Client: The target is a nucleotide kinase from Hymenobacter, possibly just one domain of it: MVIHLLSGPIRSGKTTRLRRWAAGRPDVAGLLMPTDAHGRRYFLDMATGLQWPASARPGQWPVVSIGRFQFAPAAFGWANAALSGAAEAPPAWLVVDEIGPLELRGAGLAPALRQLLEAETRPQHLVLVVRAALVEQVMQHFGLARWPVVPFREQR

The starting design is a 70-residue minibinder: NEETKDEIIDFIMDHYGGKDAYLLSKMLAKALKMVENGDEKGDIVKEIRDFFKKYGFAPELEKLFLKLAD

Predicted complex (target, then binder):
């Protein structure tokens, strides 16, 4: 397995780059986390095109807060199941958008990512979206140096 | 129908979690794709009914799914 890190400044359009790169590719699966026109975060299942709400609905409690965003806890249950399901019959390319402070605490997408990294069958390529400031911590926390780690490039 | 899709997602998030919610979401994606492709109503209805018979999810949710074929 080769790990491709997509890192960059906030608002560098990383999710948009991944959507464009994956368009028309049958060998790509995983989860993106775009933002809608109303500023709400949602998961995009790259294999099915299904959009699943990630932001907490008005009046919903409890919530998971990351910066200014409030997430529905059940959305991560769904997202971990979706990511683990994609990893069972792994595509050539599996995408995970994003690994951040929540995952460094063992929550968010961390359960499915750990299961994937410990599985006997893994994708040929794993794309991880990581904030530039967190790359070192993410590499240490998940033991990513066990595999070749390269910068993500669209031409591959 | 966007309203029906949103009602289905809300029902799933309120009553199911983890793998069950994921299985239901996959059936939703399949049904929506069949509608988009112009598949016949009877074929869409059969896929939904077969799925709910196999897994035994809530009949109220099955009714919502069947509205997608309308």
């Amino acid at each position: 397995m080769v790990i491709h890190l997509l890192s960059g400044p906030i608002r560098s359009g990383k999710t948009t780059r991944l959507r464009r790169w994956a368009a028309g590719r049958p060998d790509v699966a995983g989860l993106l986390m775009p933002t809608d026109a109303h500023g709400r975060r949602y998961f995009l299942d790259m294999a099915t095109g299904l959009q699943w709400p990630a932001s907490a609905r008005p009046g919903q409690w409890p919530v998971v807060s990351i910066g200014r965003f409030q997430f529905a806890p059940a959305a991560f249950g769904w997202a971990n199941a979706a990511l683990s399901g994609a990893a069972e019959a792994p595509p050539a390319w599996l995408v995970v958008d994003e690994i951040g402070p929540l995952e460094l605490r063992g929550a968010g997408l961390a359960p499915a990512l750990r299961q994937l990294l410990e599985a006997e069958t893994r994708p040929q390529h794993l794309v991880l979206v990581v904030r530039a400031a967190l790359v070192e911590q993410v590499m240490q926390h998940f033991g990513l140096a066990r595999w070749p780690v390269v910068p993500f490039r669209e031409q591959r | 129908n966007e309203e029906t899709k949103d009602e289905i997602i809300d029902f799933i998030m309120d009553h199911y979690g983890g793998k069950d919610a994921y299985l239901l979401s996959k059936m939703l994606a399949k049904a929506l794709k069949m509608v988009e492709n112009g598949d016949e109503k009877g074929d869409i209805v059969k896929e939904i009914r077969d799925f709910f018979k196999k897994y035994g999810f809530a009949p109220e949710l099955e009714k919502l799914f069947l509205k997608l074929a309308d």

What does the site look like?

Consultant: It centres on two target tryptophans, W52 on a strand and W78 on a helix. The binder's first helix lays I9, I12 and M13 against target W52, while its D10 forms a salt bridge with target R57. On the binder's second helix, S25 meets both tryptophans and hydrogen bonds to W78, Y22 covers target W78, A81 and A82, and L28 and A29 rest on target L50 and T48, respectively. All structures and effects on binding here are computed, not measured.

Client: What do E3→K and Y22→W do to the binder?

Consultant: Together they are predicted to strengthen binding, and this mutant becomes the current lead. Binder position 3 has no lasting contact either way. At 22, tryptophan keeps target A81 and A82 and trades W78 for G85. A broad ring plausibly suits the flat surface these small residues make, though neither change is tested alone.

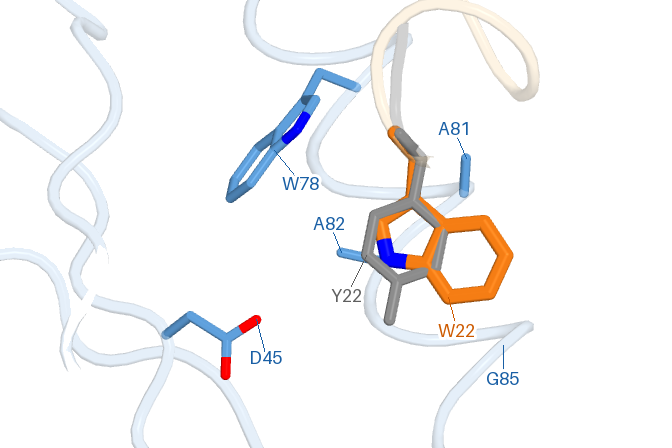
Y22→W, with the old side chain gray, the new one orange, and target residues including W78, A81, A82 and G85 blue. Here and below, any dashes link polar atoms that lie close in one sampled model; the text follows the consensus of the predictions, so the two can differ.

Client: How about D10→N, A21→S, S25→G and L32→R?

Consultant: That mutant scores below the current lead. Binder N10 still touches target R57, but without the salt bridge, and G25 gives up the hydrogen bond to target W78. Binder S21 only grazes the target tryptophans, as alanine does, and R32 loses a faint contact with target L50. The lost polar interactions may outweigh a new contact between binder M13 and target A74.

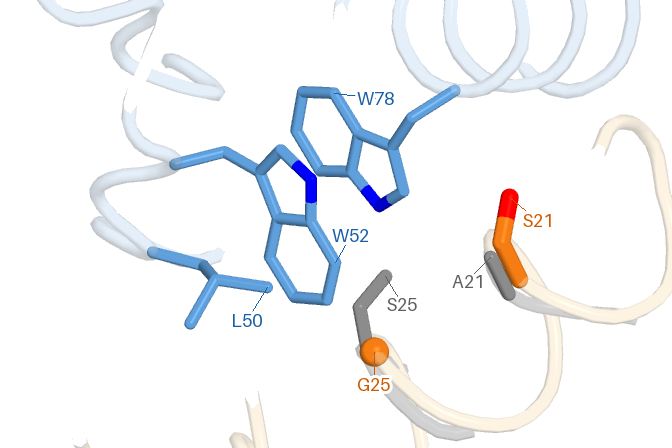
S25→G and A21→S beside target L50, W52 and W78.

Client: And A29→L by itself?

Consultant: It is predicted to weaken binding. In the current lead, binder A29 sits against both T48 and L50 of the target, whereas leucine keeps only L50. Although binder W22 picks up target W78, the result suggests that a methyl group fits this spot better than a longer, branched side chain.

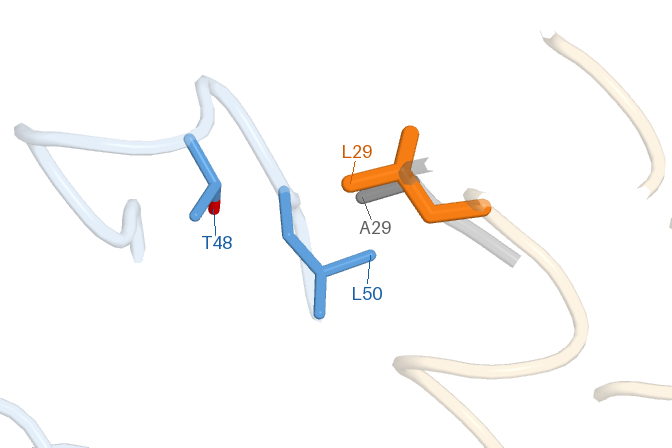
A29→L with target T48 and L50.

Client: What happens with D10→E, S25→K, L28→V and L32→Q?

Consultant: This mutant is far less likely to bind, by the model. It has no reliable placement on the target, so its contacts cannot be read. One suspect is binder K25, which puts a long, charged chain where serine tucks against target W52 and W78, but the other changes may contribute.

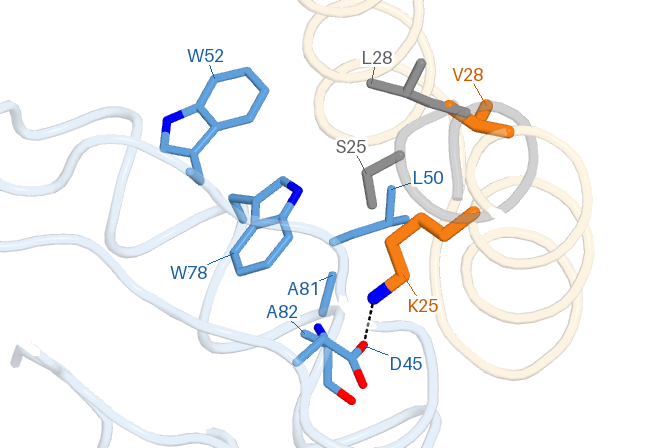
S25→K and L28→V, with target residues including L50, W52 and W78.

Client: What about A29→V with L32→F?

Consultant: The pair scores far below the current lead. Like leucine, valine at binder position 29 retains target L50 and loses T48. Binder F32 finds no stable partner, where leucine brushes target L50. Crowding at 29 is a reasonable guess, though these modest contact losses do not explain so large a drop.

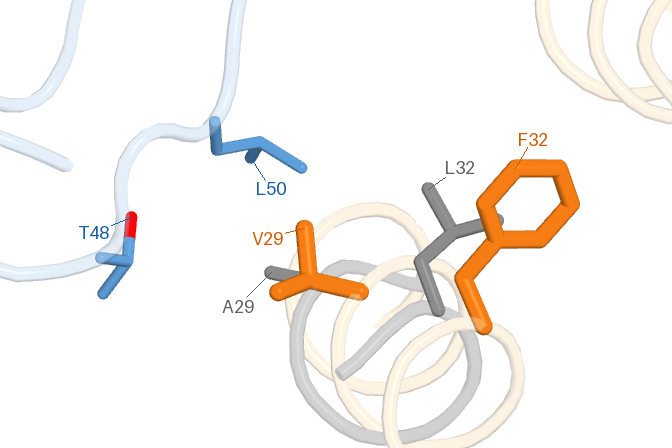
A29→V and L32→F, shown with target T48 and L50.

Client: Suppose the changes are A21→I and S25→W.

Consultant: They are predicted to be strongly deleterious, and no trustworthy bound arrangement emerges. Binder A21 and S25 both face target W52 and W78. Enlarging them probably takes up room those rings need, and it removes the serine hydroxyl that bonds to W78.

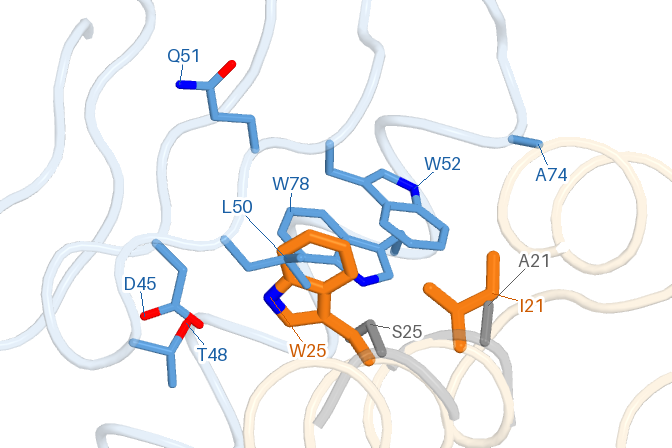
S25→W and A21→I, overlaid on the current lead's pose near target L50, W52, A74 and W78.

Client: How do D6→N, W22→Y, M27→F and Y55→H fare?

Consultant: The combination is predicted to weaken binding. Binder positions 6, 27 and 55 make no persistent target contact before or after. Tyrosine at 22 regains target W78 and hydrogen bonds to target D45, but no longer reaches G85. That fits a preference for tryptophan, although the other changes could affect the binder's own fold.

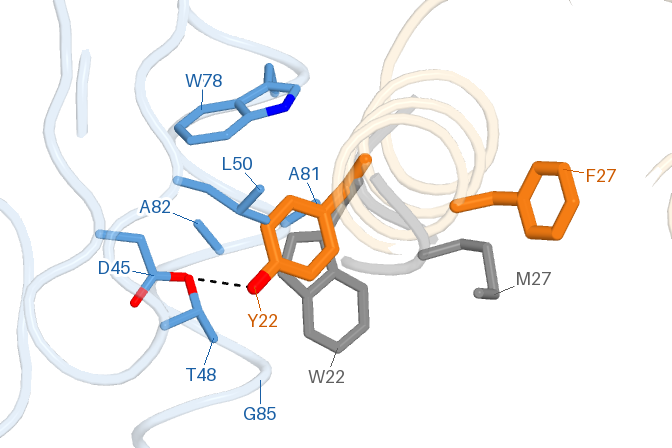
W22→Y and M27→F, with target residues including D45, W78, A81, A82 and G85.

Client: What does D10→W do alone?

Consultant: It is predicted to be beneficial and is carried into the current lead. The salt bridge to target R57 goes, but the tryptophan lies against both R57 and P53, and binder M13 gains target A74. An aromatic ring can stack on proline and arginine, and that broader packing appears to be worth more than the charge pair.

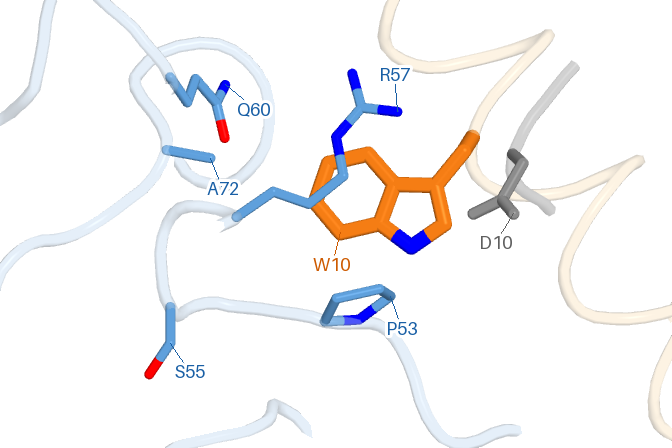
D10→W among target P53, S55, R57, Q60 and A72.

Client: And I9→W, A21→Y, W22→Y and L32→M?

Consultant: By the model, that mutant is much less likely to bind. It settles into no dependable pose. In the current lead, binder I9 fits against target W52 and P53, and binder A21 just reaches target W78. Large rings at both positions may hold the helices off the site, but the blame cannot be assigned to one change.

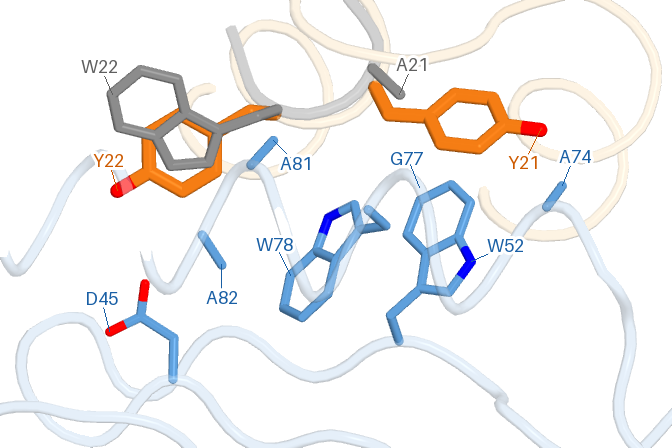
W22→Y and A21→Y, with target residues including W52, W78, A81 and A82.

Client: What about I9→F with A21→V?

Consultant: They are predicted to weaken binding greatly. Binder F9 adds target L50, Q51 and W78 to its neighbours, and V21 presses on target W78 and A81. However, binder I12 and S25 lose target W52, binder W22 loses target A82, and binder I12 and M13 now meet target W78. The added bulk seems to rearrange the interface, so extra contacts at one residue need not mean a better fit.

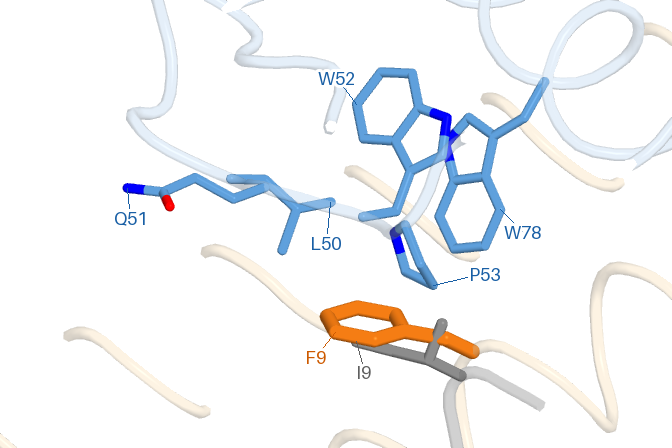
I9→F with target L50, Q51, W52, P53 and W78.

Client: And the single change A21→K?

Consultant: It scores far below the current lead. Alanine only skims target W78, while lysine lies against target A74 and W78. The likely cost is squeezing a long, charged side chain into a tight, nonpolar space. Here the effect belongs to binder position 21 alone.

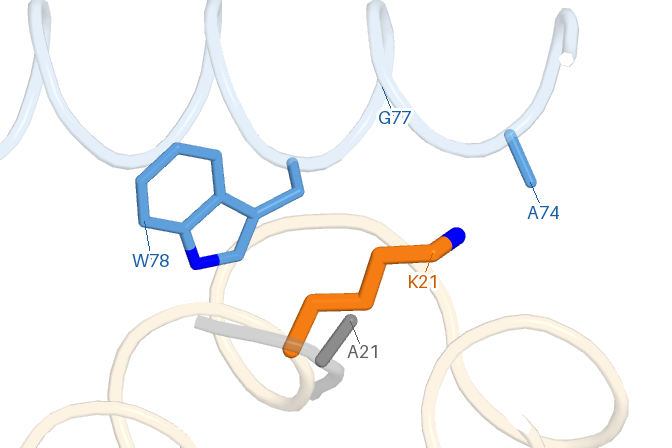
A21→K near target A74, G77 and W78.

Client: What does K46→S do?

Consultant: It is predicted to be neutral, so the current lead stays as it is. Position 46 is on the binder's third helix, and neither lysine nor serine there holds a contact with the target.

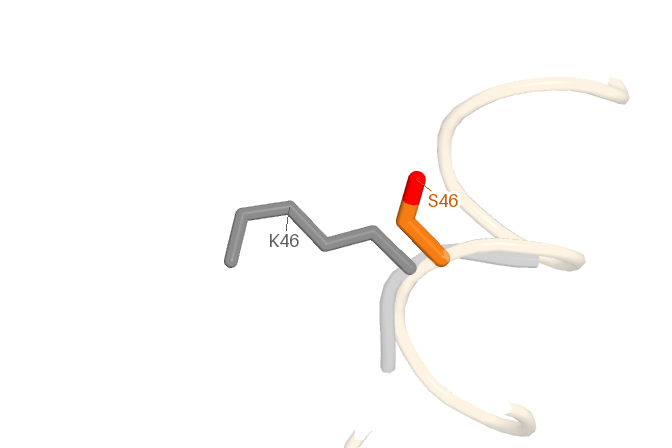
K46→S, with no target residue near enough to draw.

Client: How about D6→N, G17→P, K19→R and K46→S together?

Consultant: This mutant scores above the current lead and replaces it, with all four changes kept. Binder K19 only brushes target A81, whereas R19 forms a salt bridge with target E88. Binder positions 6, 17 and 46 still have no stable target contact. The new charge pair is the most visible explanation, but proline might also stiffen the binder's loop, and R19 is not tested separately.

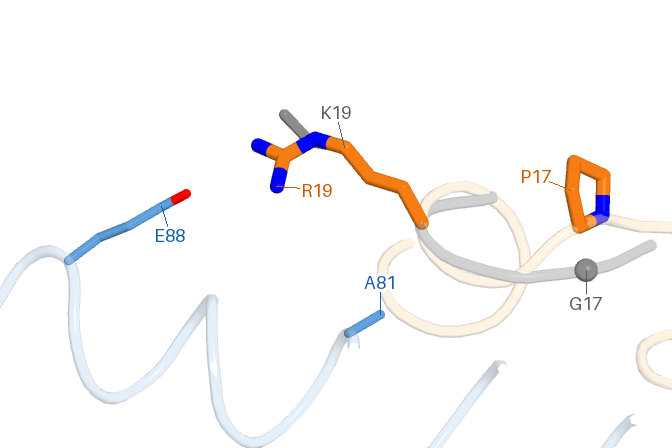
K19→R and G17→P, shown with target A81 and E88.

Client: What comes of M13→F and D14→N?

Consultant: They are predicted to be highly deleterious. Binder F13 gains target A72 but loses W52, and N14 gives up the salt bridge that D14 makes with target R57 in the current lead. Binder W10 also loses target A72, and binder A29 loses target L50. A rigid ring replacing flexible methionine, the missing charge, or both could be responsible.

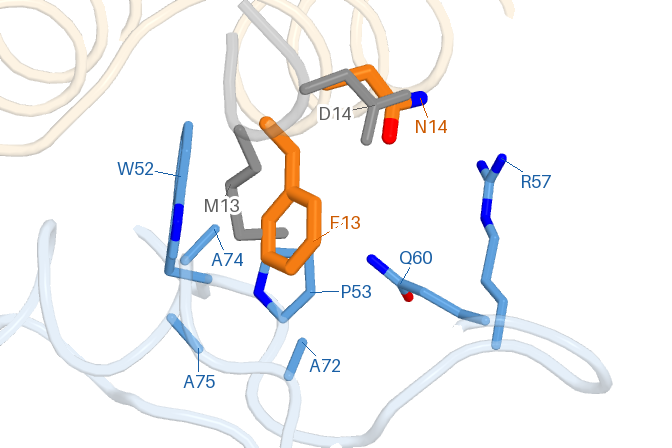
M13→F and D14→N, with target residues including W52, P53, R57 and A72.

Client: And M13→F paired with I12→N?

Consultant: That pair also scores far below the current lead. This time binder F13 keeps methionine's target partners, W52, P53, A74 and A75. Binder N12 still meets target W52, but offers a polar amide in place of hydrocarbon, probably a poor exchange. Elsewhere, binder A29 loses target T48 and binder W22 gains target W78. Since both F13 mutants fare badly, phenylalanine remains a suspect too.

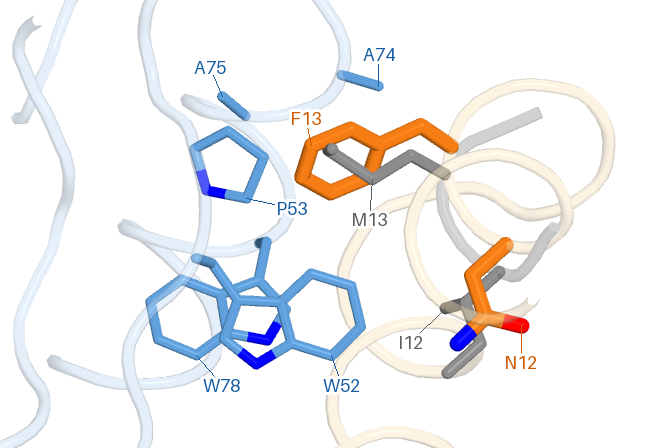
M13→F and I12→N beside target W52, P53, A74, A75 and W78.

Client: What about G18→A, S25→W, L28→E and A29→G?

Consultant: They are predicted to weaken binding sharply, leaving no credible bound pose. Binder G18 lies close to target G77, W78 and A81, where even a methyl might crowd. Binder W25 again replaces the small hydrogen-bonding serine, while E28 and G29 reduce the nonpolar surface available to target L50. Any of these could contribute.

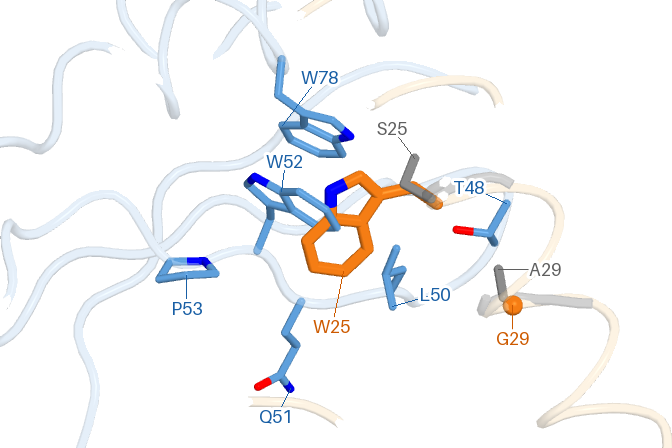
S25→W and A29→G, overlaid on the current lead's pose near target T48, L50, W52 and W78.

Client: Which design comes out best overall?

Consultant: The one carrying E3→K, D6→N, D10→W, G17→P, K19→R, Y22→W and K46→S. It is predicted to bind far better than the start, and its interface is modelled with confidence. Its sequence is: NEKTKNEIIWFIMDHYPGRDAWLLSKMLAKALKMVENGDEKGDIVSEIRDFFKKYGFAPELEKLFLKLAD

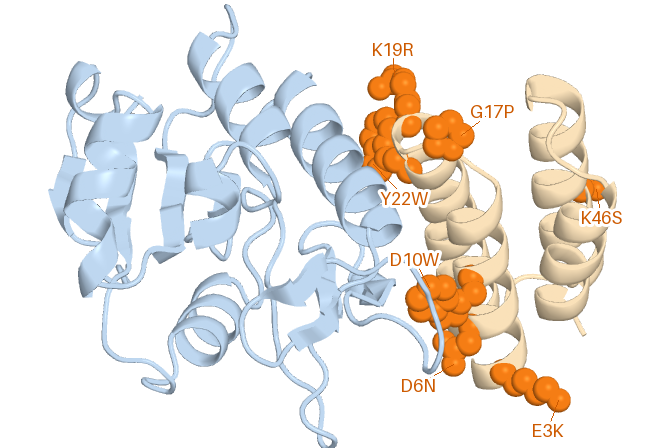
The whole final complex, with the target pale blue, the binder pale orange, and side chains that differ from the start as orange spheres.

Client: So what does this target want from a binder?

Consultant: The predictions favor two helices fitted closely around target W52 and W78. On the binder's first helix, that means nonpolar, nonaromatic I9, I12 and M13 against target W52, and tryptophan at 10 over target P53, R57 and A72. On the second, they favor small residues facing the tryptophans: alanine at 21 and serine at 25, with its hydrogen bond to target W78. Binder W22 covers target A81, A82 and G85, while L28 and a small A29 cover the target's L50 and T48 patch. At the edges, the favored design pairs binder D14 with target R57 and binder R19 with target E88.

They disfavor lysine at binder position 21 and leucine at 29, each seen alone. From combined changes, and so less certainly, they also argue against extra bulk at 9, 21 or 25, glycine at 25, phenylalanine at 13, and polar residues at 12 or 28. Large rings are favored on the flanks of this site, while the centre appears to need room for the target's own tryptophans.